Side-chain swaps in a minibinder against a FeoA-like domain protein

A tyrosine stood on a strand of the target, beside a hydrophobic patch bordered by arginines and lysine. The target was a ferrous iron transporter FeoA-like domain-containing protein from Thermotogota. All structures and binding changes here were predicted by computation, and none was observed.

Target sequence: MSLSRLPVGFEGTIVEINAPHELRERLFGMGFIKGQRVKAIRRAPLRDPVVYSIKGSEISLREELSSRIVVESRFLSLDLAAPGEYIVVSLIGGRRFLEKMSFIGISKGNKISVTSSFSRGKYVKVNSTDVFIPFRQAMRIIVEEL

Starting binder sequence: HPGETEEERIRREAIEATEILIERVWEAREARAERGEDDPEDPETQRLMAMLKTLQQIIHALLNA

The 65-residue binder met the site with two helices and their connecting loop. Residues numbered up to 65 below are the binder's, and higher numbers are the target's. Each mutant was built on and compared with the reference, the best design so far, initially the starting binder.

Mutant 1, E to K at position 19, E to N at 23 and H to F at 60, yielded a binder predicted to grip far less firmly. In the reference, E19 hydrogen-bonded to target Y123, E23 formed a salt bridge with R120, and H60 hydrogen-bonded to D130. All three pairings were disturbed together, and no reliable pose emerged.

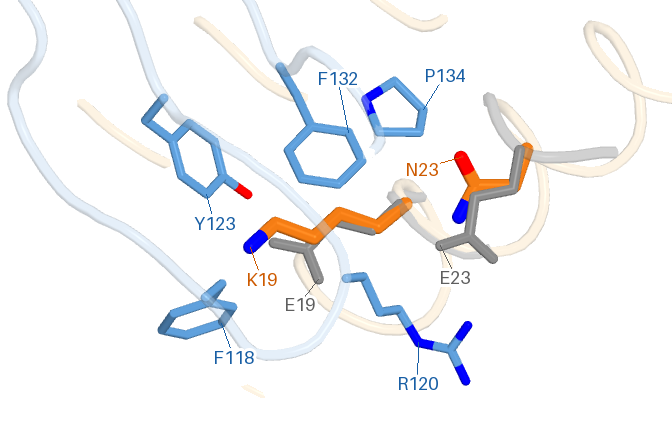
E to K at 19 and E to N at 23, overlaid on the reference pose, with old side chains gray, new ones orange and target residues, including R120 and Y123, blue. These views use one predicted model apiece and draw its polar contacts as dashes; the text goes by what most predictions agree on, which may be fewer bonds.

Mutant 2, I to R at position 15, I to S at 22 and E to S at 30: probably a far worse binder, by prediction. I15 had only grazed target Y123, but I22 had rested on F132 and P134, and E30 had paired with R136 and R140. The mutant's placement was uncertain, and serine was plausibly too small for either job.

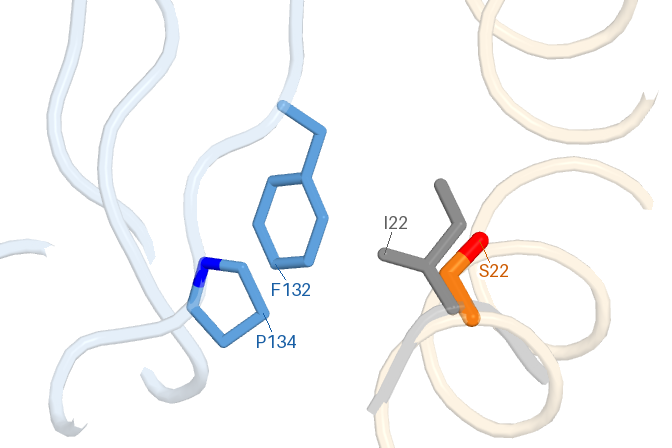
I to S at 22, overlaid on the reference pose beside target F132 and P134.

In mutant 3, I to V at position 15, E to F at 19 and E to D at 30 seemed strongly unfavorable to predicted binding. Phenylalanine could not reproduce the hydrogen bond from E19 to target Y123. The other swaps were conservative, but with three changes and no dependable pose, none could be singled out.

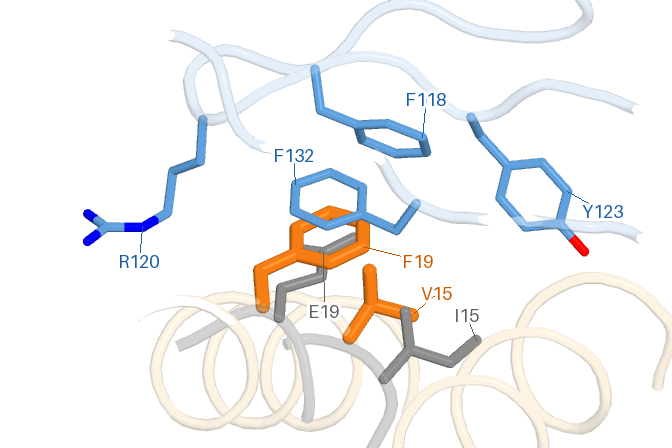
E to F at 19 and I to V at 15, near target F118, Y123 and F132.

Once mutant 4 took E to Q at position 30, M to W at 49 and Q to F at 56, the modelled interaction was severely undermined and had no settled geometry. Position 30 lost its charge, and bulky rings replaced M49, which had lain against target K100 and F103, and Q56, which had hydrogen-bonded to the F132 backbone.

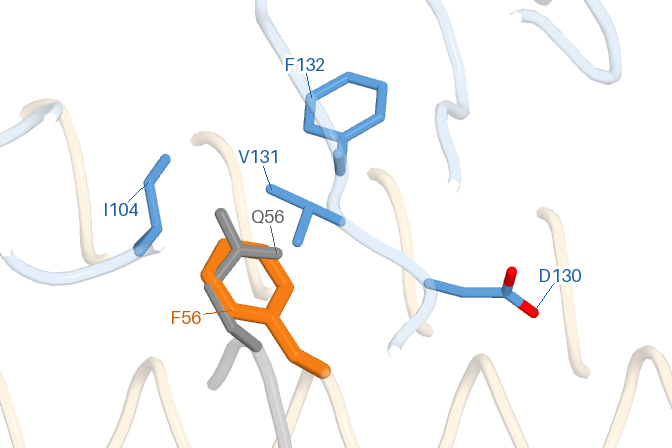
Q to F at 56, with target I104, V131 and F132.

With E to D at position 19, E to R at 30 and P to D at 40, the hold of mutant 5 was predicted to loosen greatly. E19 had reached target Y123, and P40, in the loop, had leaned on R96. The new pose was unreliable, though arginine at 30 might well have been repelled by R136 and R140, the glutamate's former partners.

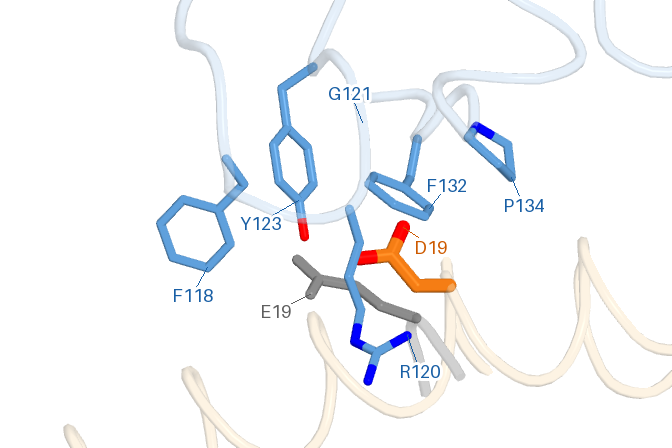
E to D at 19, overlaid on the reference pose near target R120, Y123 and F132.

Mutant 6, I to L at position 59, gave a binder expected to grip much less firmly. I59, on the second helix, had packed against target Y123, and merely moving its branch point left the complex without a trustworthy arrangement. Side-chain shape apparently mattered here as well as hydrophobicity.

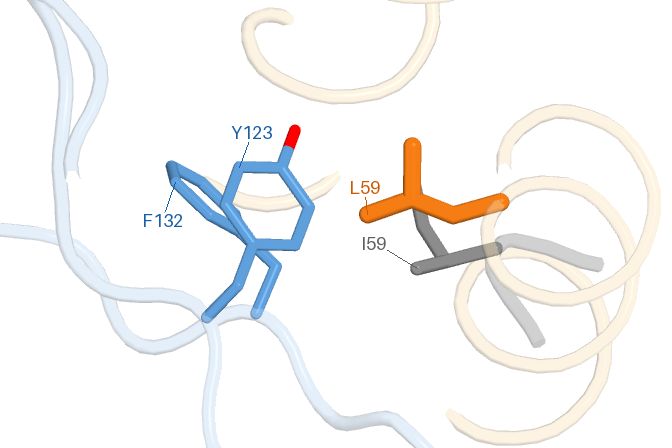
I to L at 59, beside target Y123 and F132.

Mutant 7, E to H at position 19, E to R at 23 and E to L at 27: probably a much poorer binder in the model. The first helix gave up three acids, of which E27 had only brushed target R136. No firm pose was available, but placing arginine where E23 had paired with R120 was one likely cost.

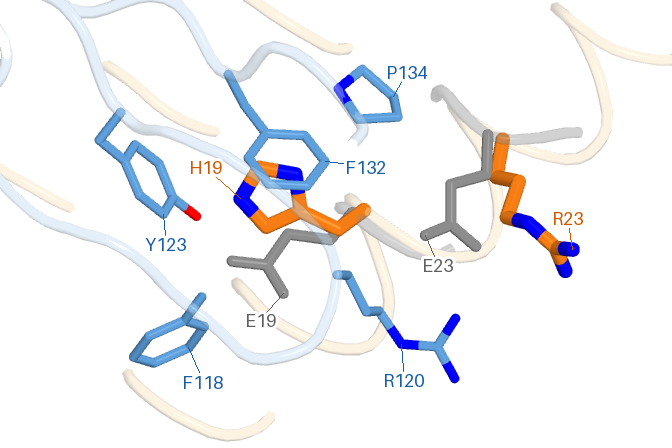
E to H at 19 and E to R at 23, overlaid on the reference pose by target R120 and Y123.

In mutant 8, E to M at position 19, E to R at 30 and I to V at 59 appeared highly unfavorable to computed binding. Two side chains that had touched target Y123 changed, and the charge facing R136 and R140 was again reversed. The binder could not be placed with confidence, and each swap's share remained unknown.

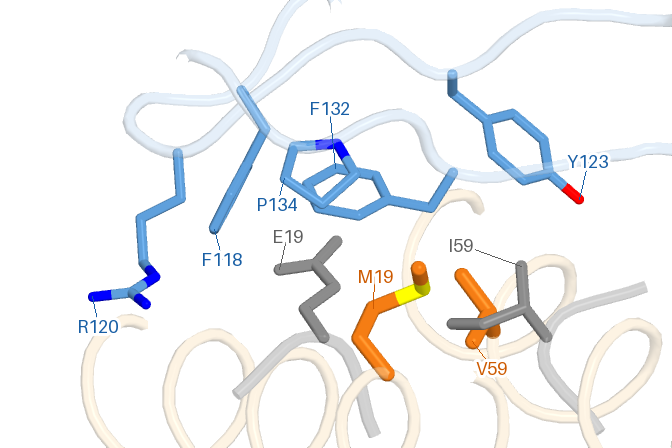
E to M at 19 and I to V at 59, around target Y123 and F132.

Once mutant 9 received I to E at position 20, E to D at 30 and I to V at 59, the predicted interaction was strengthened. I20 had simply packed against target R120, whereas E20 kept that contact and added a salt bridge. D30 paired with K100 in place of R136, Q137 and R140, and V59 stayed on Y123, perhaps because valine, unlike leucine, branches where isoleucine does. An extra acid plausibly suited this basic surface, although no swap was tested alone. All three were carried forward in the new reference.

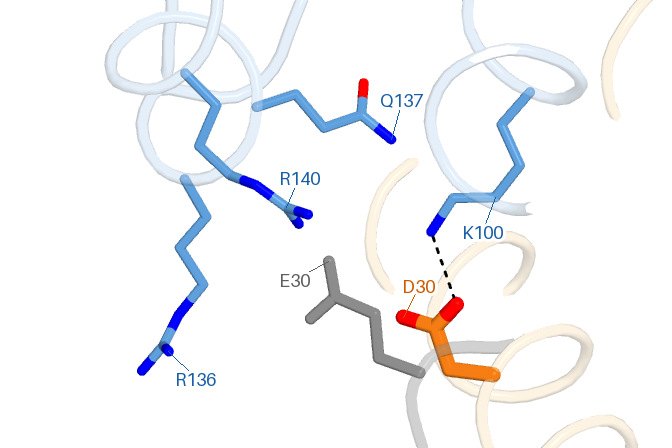
E to D at 30, among target K100, R136, Q137 and R140.

Given E to Y at position 16, A to E at 28 and H to N at 60, the hold of mutant 10 was expected to loosen sharply. E16 had lain against target F118 and H60 had hydrogen-bonded to D130, while A28 had no lasting contact. Without a credible pose, the loss could not be traced.

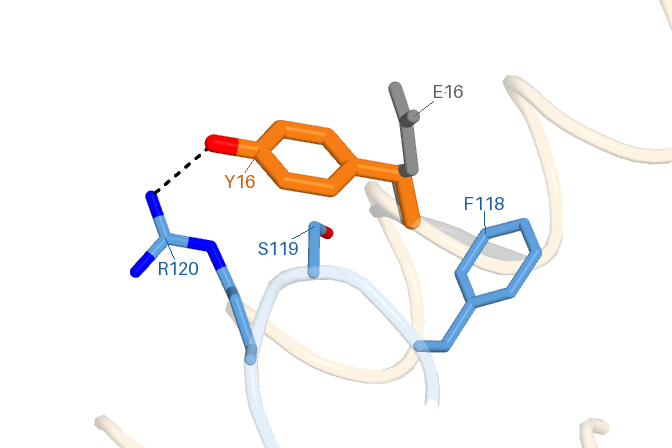
E to Y at 16, near target F118, S119 and R120.

Mutant 11, E to I at position 19, produced a binder with a far weaker predicted grip. E19 had nestled among target F118, R120, Y123 and F132, hydrogen-bonding to the tyrosine. The new placement was unresolved, but this lone swap suggested that a branched hydrocarbon could not substitute for glutamate's reach and polar tip.

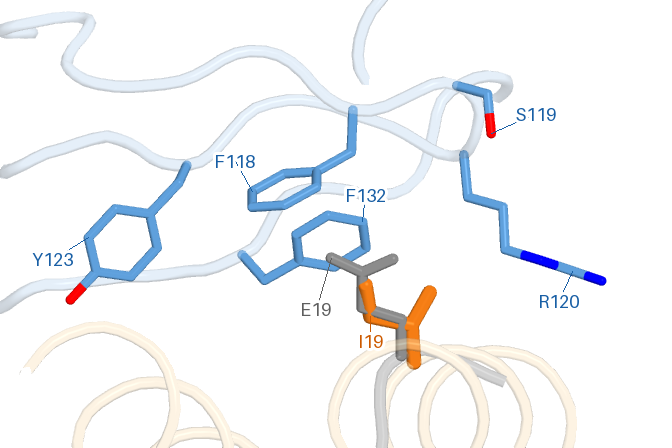
E to I at 19, with target F118, R120, Y123 and F132.

Mutant 12, R to L at position 29: probably a far better binder, as computed. Both side chains only skimmed target K100 from the first helix, but in the starting design R29 had sat close to the like charges of K100 and R140. Leucine may have relieved that repulsion. Elsewhere, W26 regained target F97 and M101 and I22 regained P134, while I15 and E19 left F118 and E19 also left R120. This mutant became the reference.

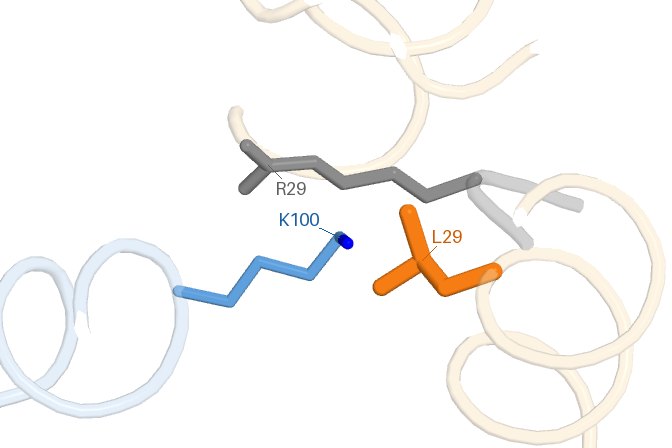
R to L at 29, next to target K100.

In mutant 13, M to W at position 49 seemed very unfavorable to modelled binding. Methionine had touched both target K100 and F103, but tryptophan kept only K100. Nearby L52 lost I104, and the loop exchanged two salt bridges for other contacts with R96. The rigid ring probably fitted poorly where a flexible chain had lain.

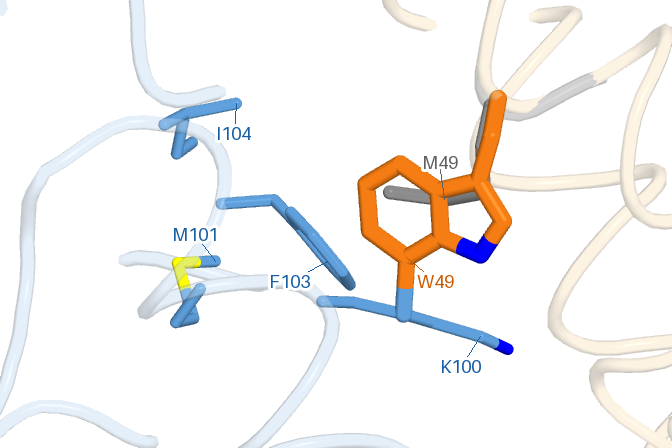
M to W at 49, with target K100, F103 and I104.

After E to Y at position 19, D to Y at 38 and H to K at 60, the predicted interaction of mutant 14 was badly undermined. D38 had formed salt bridges with target R96 and K100, which a neutral tyrosine could not replace. The partners of Y123 and D130 changed as well, and no convincing pose remained to separate the effects.

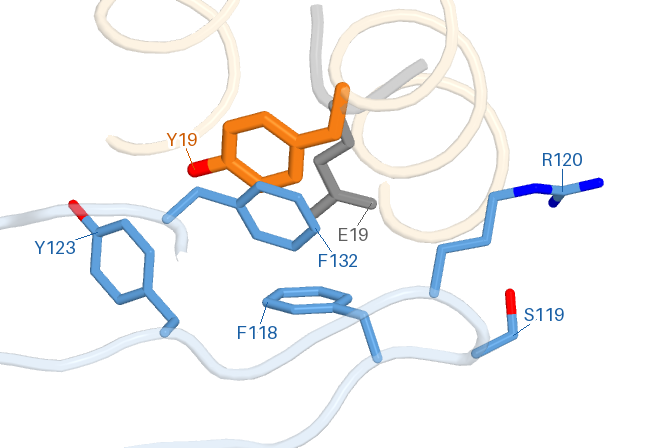
E to Y at 19, near target F118, Y123 and F132.

With D to E at position 38, the hold of mutant 15 was predicted to stay about the same. The longer acid kept the salt bridge to target K100 but only packed against R96, which also lost its pairing with D39 and gained contact with P40. The loop seemed to tolerate either acid, and the reference kept D38.

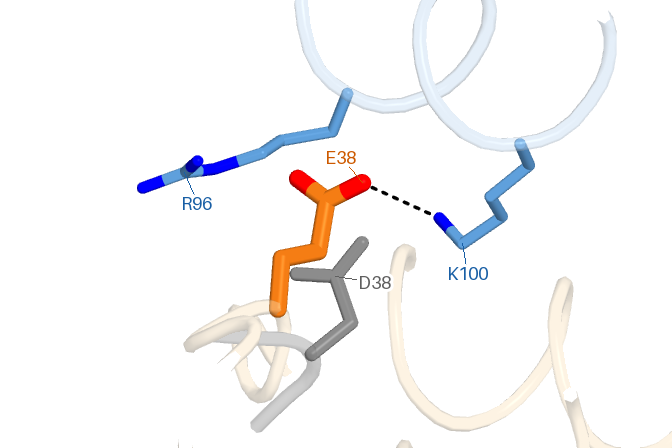
D to E at 38, beside target R96 and K100.

Mutant 16, I to W at position 22, E to L at 23 and Q to F at 56, yielded a binder computed to grip far less firmly. I22 and Q56 had both rested on target F132, and E23 had paired with R120. Crowding and the lost charge were both possible causes, but the pose was too uncertain to tell.

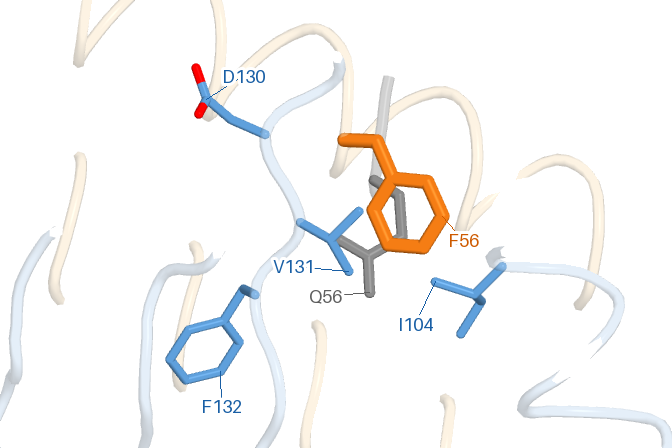
Q to F at 56, near target I104, D130, V131 and F132.

Mutant 17, E to L at position 19, D to Q at 30 and H to N at 60: probably a worse binder, by prediction. L19 touched target F118 and F132 but no longer Y123. D30 had bonded to Q137 and R140, whereas neutral Q30 hardly reached R136 and R140. N60 kept the hydrogen bond to the D130 backbone and gained one to Y123, but lost T129 and the bond to the D130 side chain. The new contacts apparently did not repay the losses.

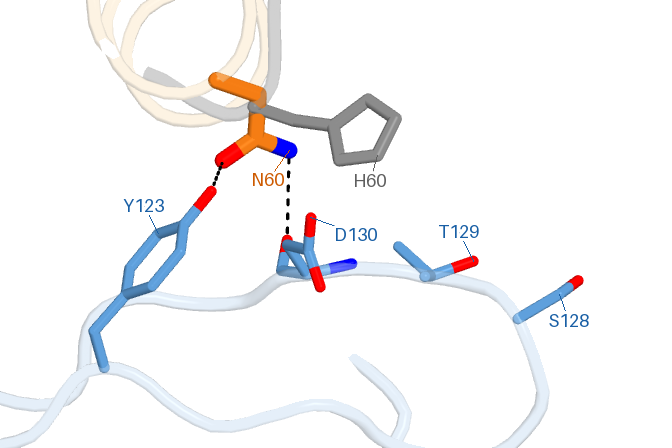
H to N at 60, with target Y123, T129 and D130.

In mutant 18, W to F at position 26 appeared unfavorable to predicted binding. From the first helix, tryptophan had spanned target F97, K100, M101, P134 and Q137. Phenylalanine retained the last three but lost F97 and K100, and the acids at 30, 38 and 39 rearranged their contacts. The smaller ring probably covered too little of this patch.

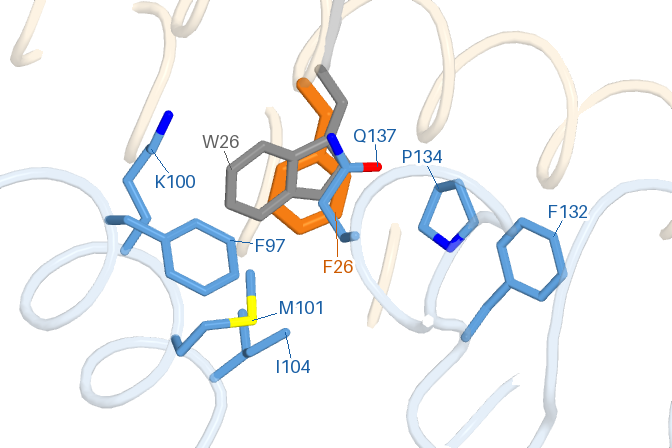
W to F at 26, among target F97, K100, M101, P134 and Q137.

Provided E to K at position 19, E to M at 23 and N to D at 64 were present, the hold of mutant 19 was expected to loosen. K19 still lay on target Y123 and F132 but made no hydrogen bond, and M23 packed against R120, F132 and P134 without the salt bridge. D64 lost the hydrogen bond that N64 had made to D130, possibly because the two acids repelled each other.

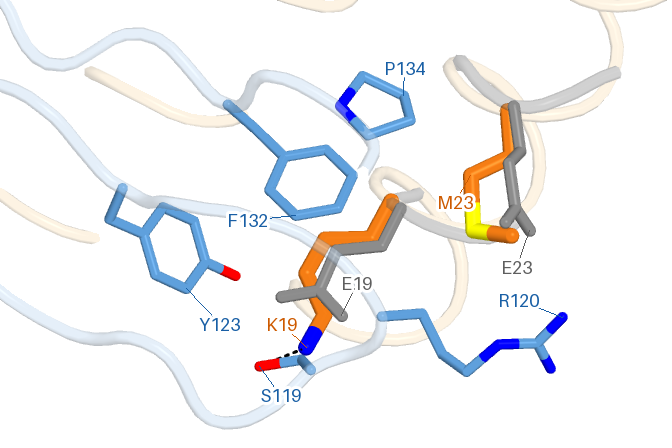
E to K at 19 and E to M at 23, with target R120, Y123, F132 and P134.

The best design overall was mutant 12, predicted to bind far better than the start. It carried I to E at position 20, R to L at 29, E to D at 30 and I to V at 59.

Final binder sequence: HPGETEEERIRREAIEATEELIERVWEALDARAERGEDDPEDPETQRLMAMLKTLQQIVHALLNA

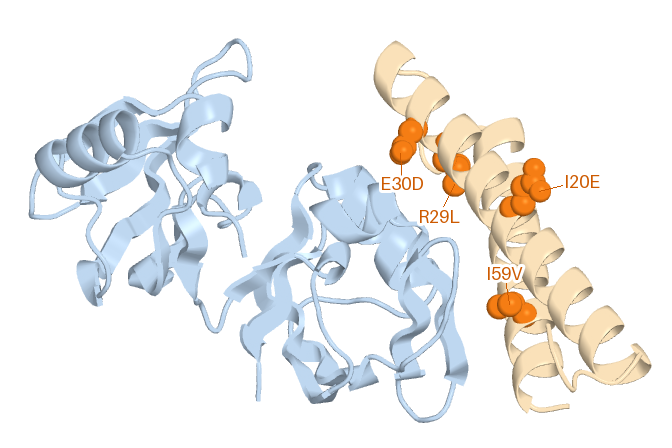
The whole final complex, with the target pale blue, the binder pale orange and the side chains that differ from the start as orange spheres.

The predictions favored a closely fitted hydrophobic center: tryptophan at 26 across target F97, K100 and M101, flexible methionine at 49 against F103, and valine or isoleucine at 59 on Y123. I22 on F132 and P134, and L52 on I104, completed that packing. Around it they favored glutamate at 19, hydrogen-bonded to Y123, and every mutant that replaced it was predicted to bind less well. Polar Q56, H60 and N64 bonded to the strand bearing D130 and F132, though they were only changed alongside other positions.

Toward the target's basic residues, the predictions favored acids at 23 for R120, at 30 for R140, and at 38 and 39 for R96 and K100, with neutral leucine at 29. They disfavored positive charge facing those residues, a smaller ring at 26, tryptophan at 49, leucine at 59, and swaps that traded the hydrogen bonds and salt bridges of the first helix for packing alone.